The target is the tRNA threonylcarbamoyladenosine biosynthesis protein TsaE from Paracoccaceae.

Target sequence: MTEPSHQSNSSTKDTATFSMAVVNKAITAEIAKCLAPLLEPGDVVLLDGGLAAGKTYFIRHLVESLKTEDDISSPTYIIANIYQTQKCDVLHVDAYRLEGAQDFHNLGLETEIEESICLIEWGARVVTAFEDFMHISISLVPGHEAERRFEVSAQGPRSNSLMQQFRKDCDILWV

Starting nanobody, numbered sequentially along the chain: DVQLVESGGGLVQPGGSLRLSCAASESILRLADMAWYRQGPGEQRELVAVILYDGFTIYADSVKGRFTISRDNAKNMVYLLMSNLRPEDTAVYYCNRFMLGPWGQGTQVTVSS

Predicted structure:
Amino acid sequence: MTEPSHQSNSSTKDTATFSMAVVNKAITAEIAKCLAPLLEPGDVVLLDGGLAAGKTYFIRHLVESLKTEDDISSPTYIIANIYQTQKCDVLHVDAYRLEGAQDFHNLGLETEIEESICLIEWGARVVTAFEDFMHISISLVPGHEAERRFEVSAQGPRSNSLMQQFRKDCDILWV
Amino acid sequence: DVQLVESGGGLVQPGGSLRLSCAASESILRLADMAWYRQGPGEQRELVAVILYDGFTIYADSVKGRFTISRDNAKNMVYLLMSNLRPEDTAVYYCNRFMLGPWGQGTQVTVSS
């Protein structure tokens, strides 16, 4: 039993958090491909982690698995890219240069968020703009150059359901 | 493997100030984003403030301009300076890595005349 059933709505917020070590980039790519089919328009995924952690690599493989003709790269300077895929549009935001939720709102992307899968690098910078989101932190493992630690959490009923399904569907990939 | 202990709460009158402290049992890694959360009576826990590994800060709208989050990596400490406190700031305050658990005991802040 990985968690208590439905009594988790006590005075402490149920933070359905899990973490695991990911042995190399090939497994990182498989995790992204495992998440992609679970995502729906309106979903928001915040990705955090330091430089070279693999955020853009994760996003590239996720979007590629949804079948796109677009080139996928970090939108650090232009802030946001929209990719057309066979499933739906993907809104790819790099929040590194944004200074909070107001800066995000000033981008005027409300309609795109509702109609797209929204993937935000450096998501902590704009976290207060969202009430329902999944958060993925990707970090380096000291002494293990190829390894990454994924830490996944969610806020809100949709993203908590998404995260539980993600955990189940990709269980064999976690170490 | 990182243990975080909150302290500094107490009873204070409206308009008053408190400084909360969060002590880590291991080095708060220079790569870790840290946050303060709070949970009022009968309410869900909510994010109050975040301080990123590089020092960038984010605040909930309800506390912006009144609260200041800071960190001292050499001392493995994170702080929340709360000013101009209001009765609605009454809550148990928790410190943790941003978006991660598990949660400690927290420290109670009560703003009451």

All structures and effects described here are computational predictions, and none has been confirmed by experiment.

The first variant combines F98L and P102F in the binder's CDR3 and is computed to be strongly unfavorable. Binder Phe98 lies against target Ala124, Val127 and His135, whereas Pro102 makes no stable contact. The smaller leucine may fill that largely nonpolar patch less well, but the variant cannot be placed reliably on the target. The starting design remains the running best.

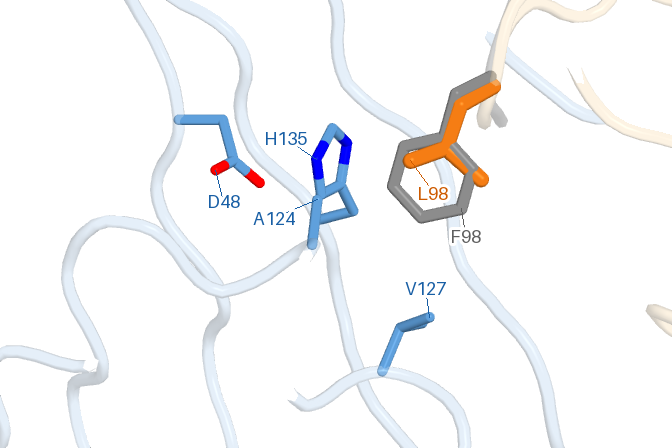
F98L near target Asp48, Ala124, Val127 and His135, with the old side chain in gray, the new one in orange and target residues in blue. These views use one predicted model apiece and draw its polar contacts as dashes; the discussion ignores those that don't recur across predictions.

Together, I58V, Y59L, L100F and P102F are computed to be favorable, and this variant becomes the running best. In CDR2, Val58 keeps the contact of isoleucine with target Arg125, and Leu59 grazes target Thr128 as tyrosine did. In CDR3, Leu100 rested on target Glu151, while Phe100 only brushes Glu151 and Thr17; position 102 still has no stable partner. The binder shifts on the target, but these contacts do not explain the gain.

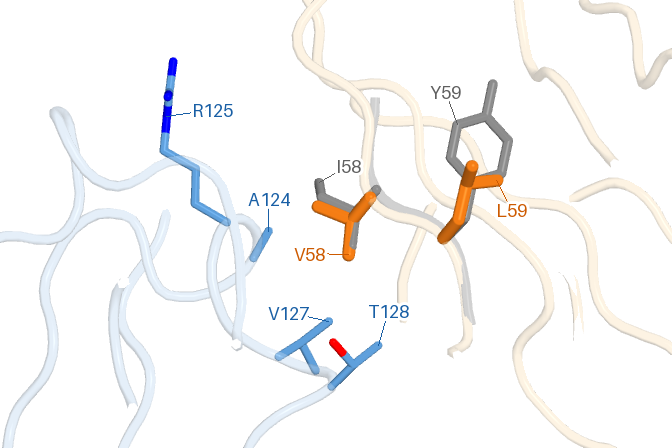
I58V and Y59L near target Ala124, Arg125, Val127 and Thr128.

For D33G, Y53W, F56Y and G101R, the result is computed to be strongly unfavorable, with no dependable placement of the binder. In the running best, Asp33 of CDR1 has no stable contact, Tyr53 skims target Gly50 and Trp122, Phe56 lies against target Glu99 and Arg125, and Gly101 grazes target Thr17. Three of the replacements add bulk at the interface, so crowding is a possible cause.

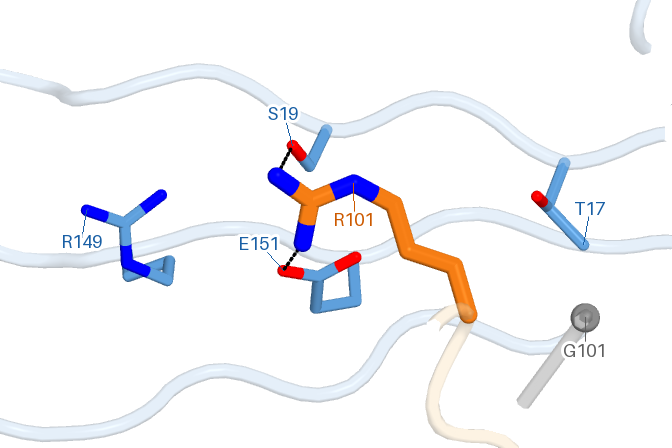
G101R near target Thr17, Ser19, Arg149 and Glu151.

The pair A32Y and M99G is computed to be unfavorable. Binder Ala32, in CDR1, has no stable contact, but Met99 rests on target Phe133, His135 and Ser153. Glycine removes that side chain and makes the loop more flexible, which may be why the modelled complex becomes uncertain in this background.

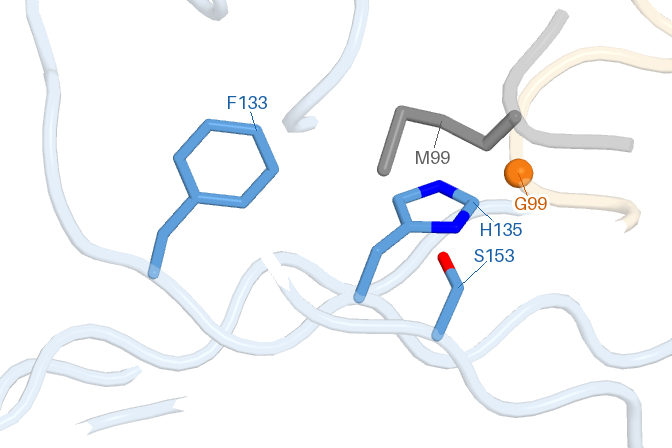
M99G near target Phe133, His135 and Ser153.

A variant carrying Y53L, D54N, L59V and G101Q is computed to be strongly unfavorable. All four original residues make only light contacts: Tyr53 with target Gly50 and Trp122, Asp54 with Arg125, Leu59 with Thr128 and Gly101 with Thr17. The variant gives up an aromatic ring and a negative charge near the arginine. Either could matter, but no trustworthy arrangement emerges to distinguish them.

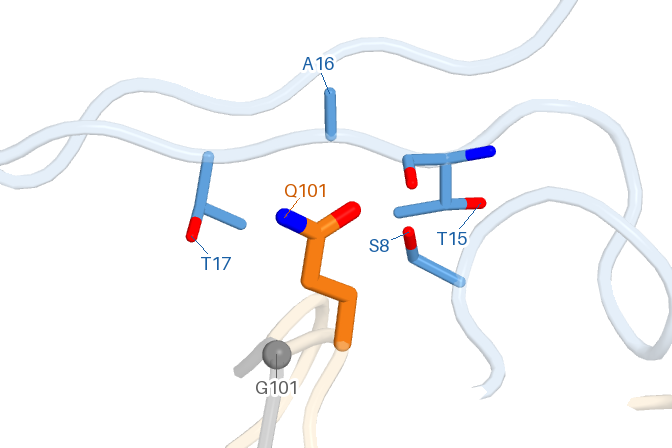
G101Q near target Ser8, Thr15, Ala16 and Thr17.

Combining Y53I, F56Y, F98Y and F100G is computed to be strongly unfavorable and leaves the binder's position unresolved. Hydroxyl groups are added to Phe56, which meets target Glu99 and Arg125, and to Phe98, which meets target Ala124, Val127 and His135. Burying a hydroxyl without a partner can be costly, and the lightly engaged rings at binder positions 53 and 100 are lost at the same time.

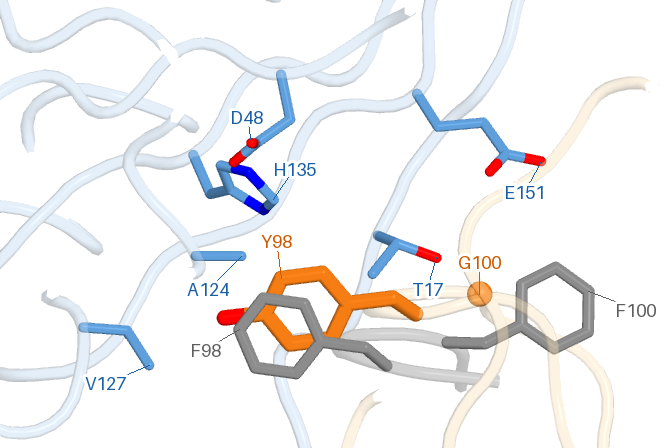
F98Y and F100G near target Thr17, Asp48, Ala124, Val127, His135 and Glu151.

With F56L, L59F, F100H and F102Y, the effect is computed to be unfavorable. Of the residues replaced, only Phe56 has substantial contacts, with target Glu99 and Arg125. Leucine lacks the flat aromatic face that suits an arginine side chain, a plausible liability, although the new complex is too uncertain to show it.

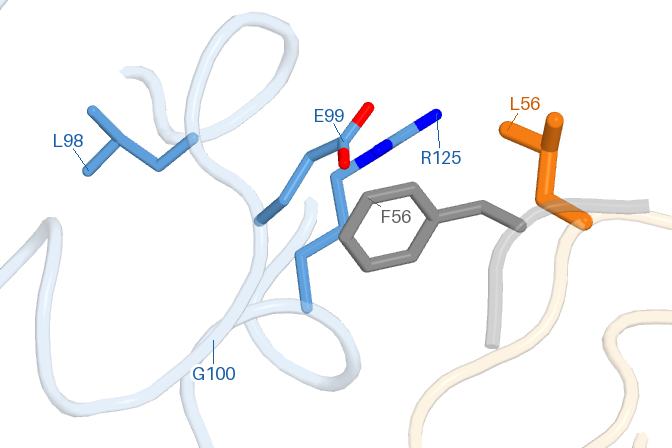
F56L near target Leu98, Glu99, Gly100 and Arg125.

The set Y53S, F56H, F98L and M99G is computed to be strongly unfavorable, and no reliable complex results. It shrinks side chains in two loops at once: in CDR2 beside target Trp122, Glu99 and Arg125, and in CDR3 over the surface around target His135. The combined loss of nonpolar area may be responsible.

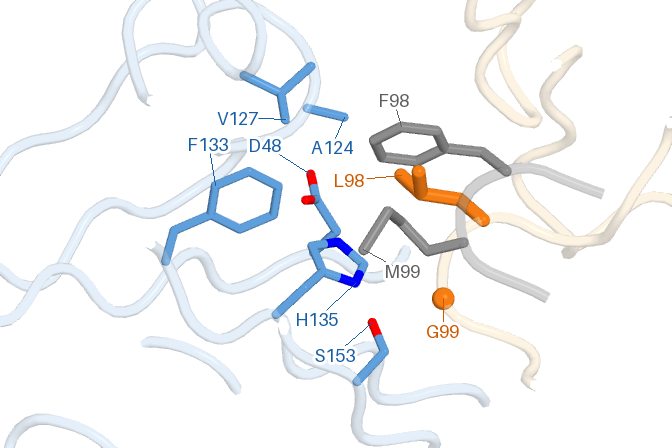
M99G and F98L near target Asp48, Ala124, Val127, Phe133, His135 and Ser153.

The combination L31F, A32Y, F98L and M99G is computed to be favorable and is carried forward as the running best. Neither CDR1 position has a stable contact before or after replacement. Leu98 retains target Ala124 and His135 but loses Val127, and Gly99 only grazes target Thr17 and Ser153, giving up the more extensive contacts of methionine. The binder repositions, bringing its Leu52 against target Ala124 and its Phe100 against target His135 and Ser137.

A slimmer CDR3 may permit this new fit. However, A32Y, F98L and M99G each appeared in earlier unfavorable variants, so their effect seems to depend on the accompanying residues.

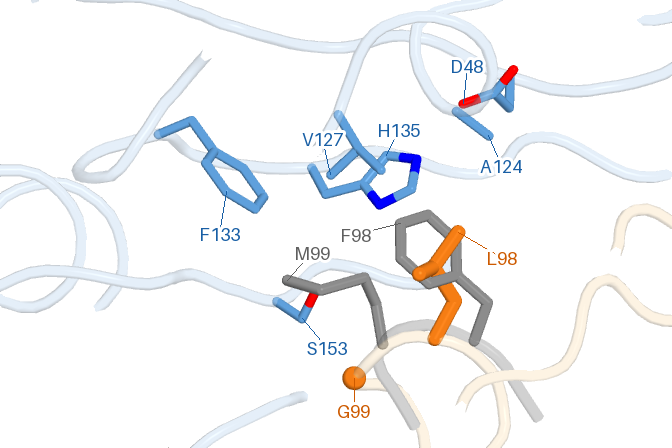
F98L and M99G near target Asp48, Ala124, Val127, Phe133, His135 and Ser153.

Introducing Y53D and G99E is computed to be strongly unfavorable. Binder Tyr53 brushes target Trp122, and Gly99 lies close to target Thr17 and Ser153. Both replacements add negative charge toward a surface that already carries Asp48 and Glu151. Repulsion or the cost of burying charge could explain why the binder no longer settles into a clear position.

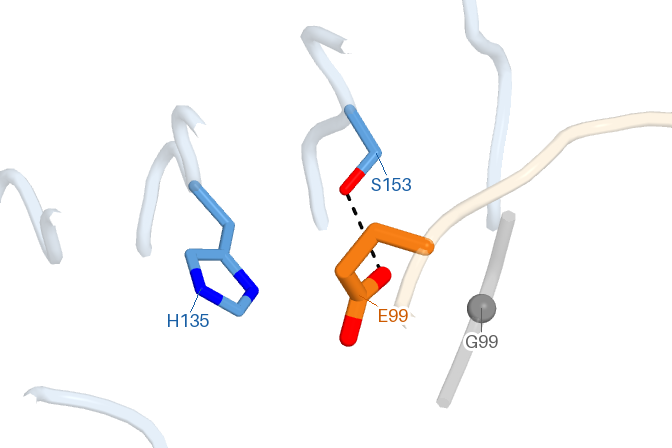
G99E near target His135 and Ser153.

D33I with R97K is computed to be favorable, giving a new running best. Binder Asp33 sat near the like-charged target Asp48, whereas Ile33 lies against Asp48 and Ala124 without that repulsion. In CDR3, Arg97 formed a salt bridge with target Glu151 but also approached target Arg149; Lys97 keeps the bridge without that close approach.

The binder shifts again. Its Tyr53 now rests on target Gly49 and Trp122 and hydrogen-bonds to the Gly49 backbone, while its Phe100 leaves target His135, Ser137 and Val152. Relief of two like-charge encounters is a reasonable explanation for the gain, though the contributions cannot be separated.

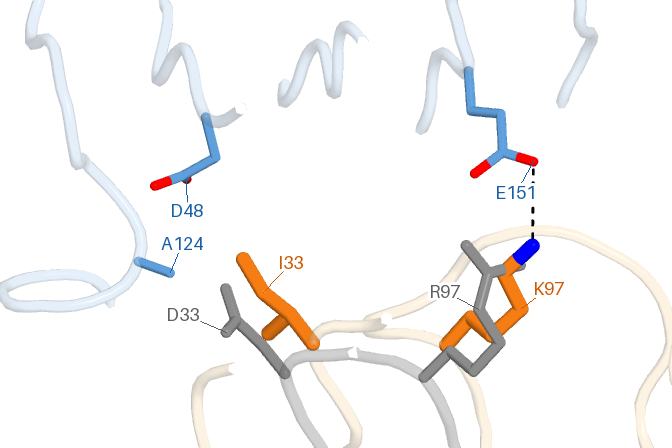
D33I and R97K near target Asp48, Ala124 and Glu151.

The replacements Y53N, F56H, G99L and F102P are together computed to be strongly unfavorable, leaving the complex poorly defined. The shorter asparagine probably cannot reproduce both the hydrogen bond and the ring contacts of Tyr53 at target Gly49 and Trp122. Histidine offers target Glu99 and Arg125 a smaller, more polar ring, while Leu99 and Pro102 may constrain CDR3.

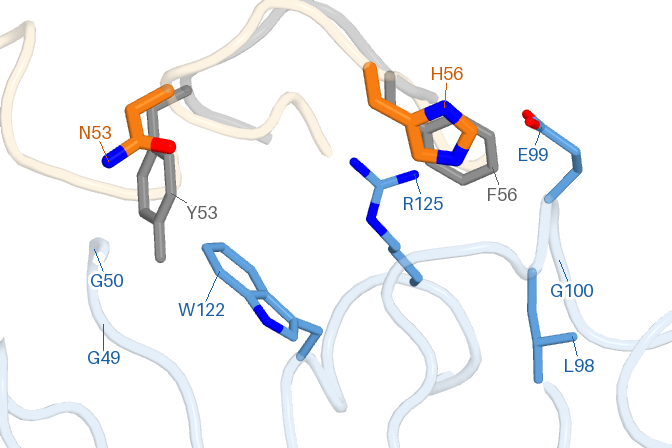
F56H and Y53N near target Gly49, Gly50, Leu98, Glu99, Gly100, Trp122 and Arg125.

When L52I, F56S, F100L and F102V are combined, the outcome is computed to be strongly unfavorable. In the running best, Leu52 contacts target Ala124 and Arg125, Phe56 contacts target Glu99 and Arg125, and Phe100 spans target Thr17, Phe18, Ser19 and Glu151. The variant has no credible placement, perhaps because it removes three aromatic rings, two of them well engaged.

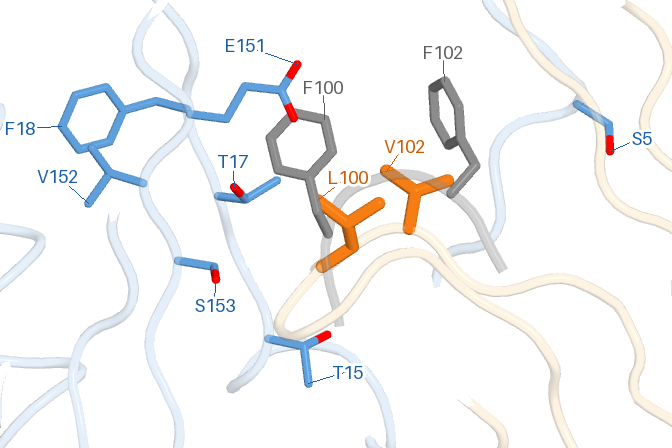
F100L and F102V near target Ser5, Thr15, Thr17, Phe18, Glu151, Val152 and Ser153.

A variant with I33F, L52Q, Y53H and F102M is computed to be strongly unfavorable. Phenylalanine may crowd the space that Ile33 fills beside target Asp48 and Ala124, glutamine brings a polar group toward target Ala124, and histidine has less reach than tyrosine toward target Gly49. These remain inferences, since the binder's orientation is uncertain.

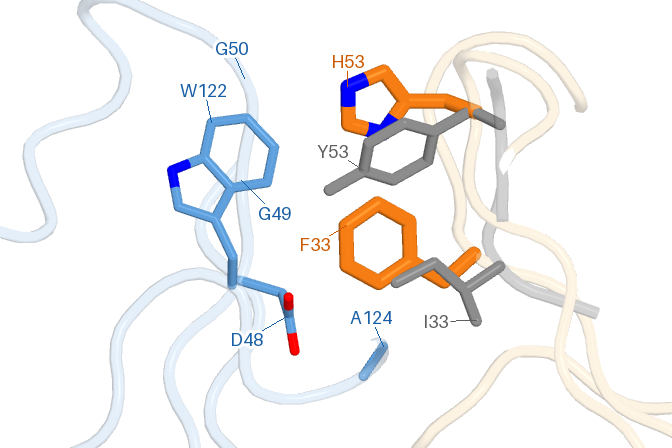
I33F and Y53H near target Asp48, Gly49, Gly50, Trp122 and Ala124.

L59S with F102R is computed to be strongly unfavorable, and the prediction yields no firm arrangement. Binder Leu59 only grazes target Thr128, and Phe102 only brushes target Ser8 and Asn9. Both nonpolar residues become polar, but such light contacts do not account for so large an effect.

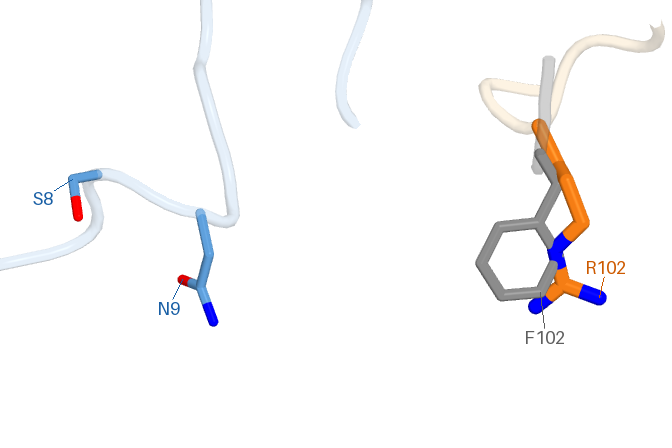
F102R near target Ser8 and Asn9.

The best design overall is the one completed by D33I and R97K, which also carries L31F, A32Y, I58V, Y59L, F98L, M99G, L100F and P102F. It is computed to be much more favorable than the starting design, although its predicted interface is only moderately certain.

Final sequence: DVQLVESGGGLVQPGGSLRLSCAASESILRFYIMAWYRQGPGEQRELVAVILYDGFTVLADSVKGRFTISRDNAKNMVYLLMSNLRPEDTAVYYCNKLGFGFWGQGTQVTVSS

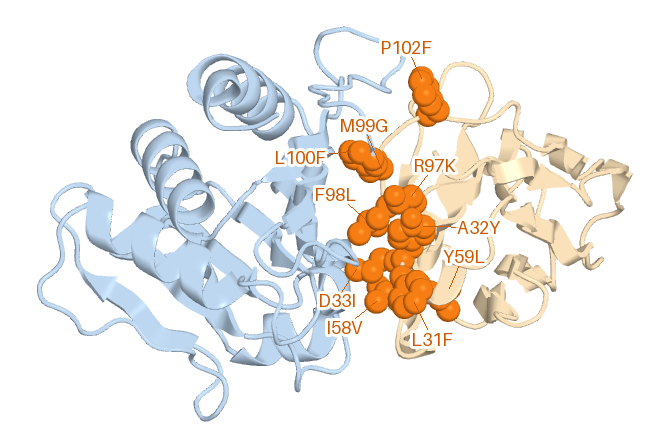
The whole final complex, with the target in pale blue, the binder in pale orange and side chains that differ from the start as orange spheres.

The predictions favor a binder that covers the target's helical patch at Ala124, Arg125, Val127 and Thr128 with aliphatic side chains, here Ile33, Leu52, Val58 and framework Leu47. They also favor aromatic rings in CDR2: Tyr53 for target Gly49 and Trp122, and Phe56 for target Glu99 and Arg125, with Asp54 forming a salt bridge to that arginine.

In CDR3, the favored arrangement pairs Lys97 with target Glu151, sets Leu98 against target His135, and lays Phe100 across target Thr17 to Ser19 and Glu151, with glycine on either side of it. Backbone hydrogen bonds join binder Leu98 to target Ser153 and binder Gly101 to target Thr17.

The predictions argue against like charges near target Asp48 or Arg149, against adding acids at binder positions 53 and 99 together, and against making positions 59 and 102 both polar. Every variant that replaces Tyr53 or Phe56 is computed to be unfavorable. Because all replacements were made in groups, these preferences apply to combinations more firmly than to any single residue.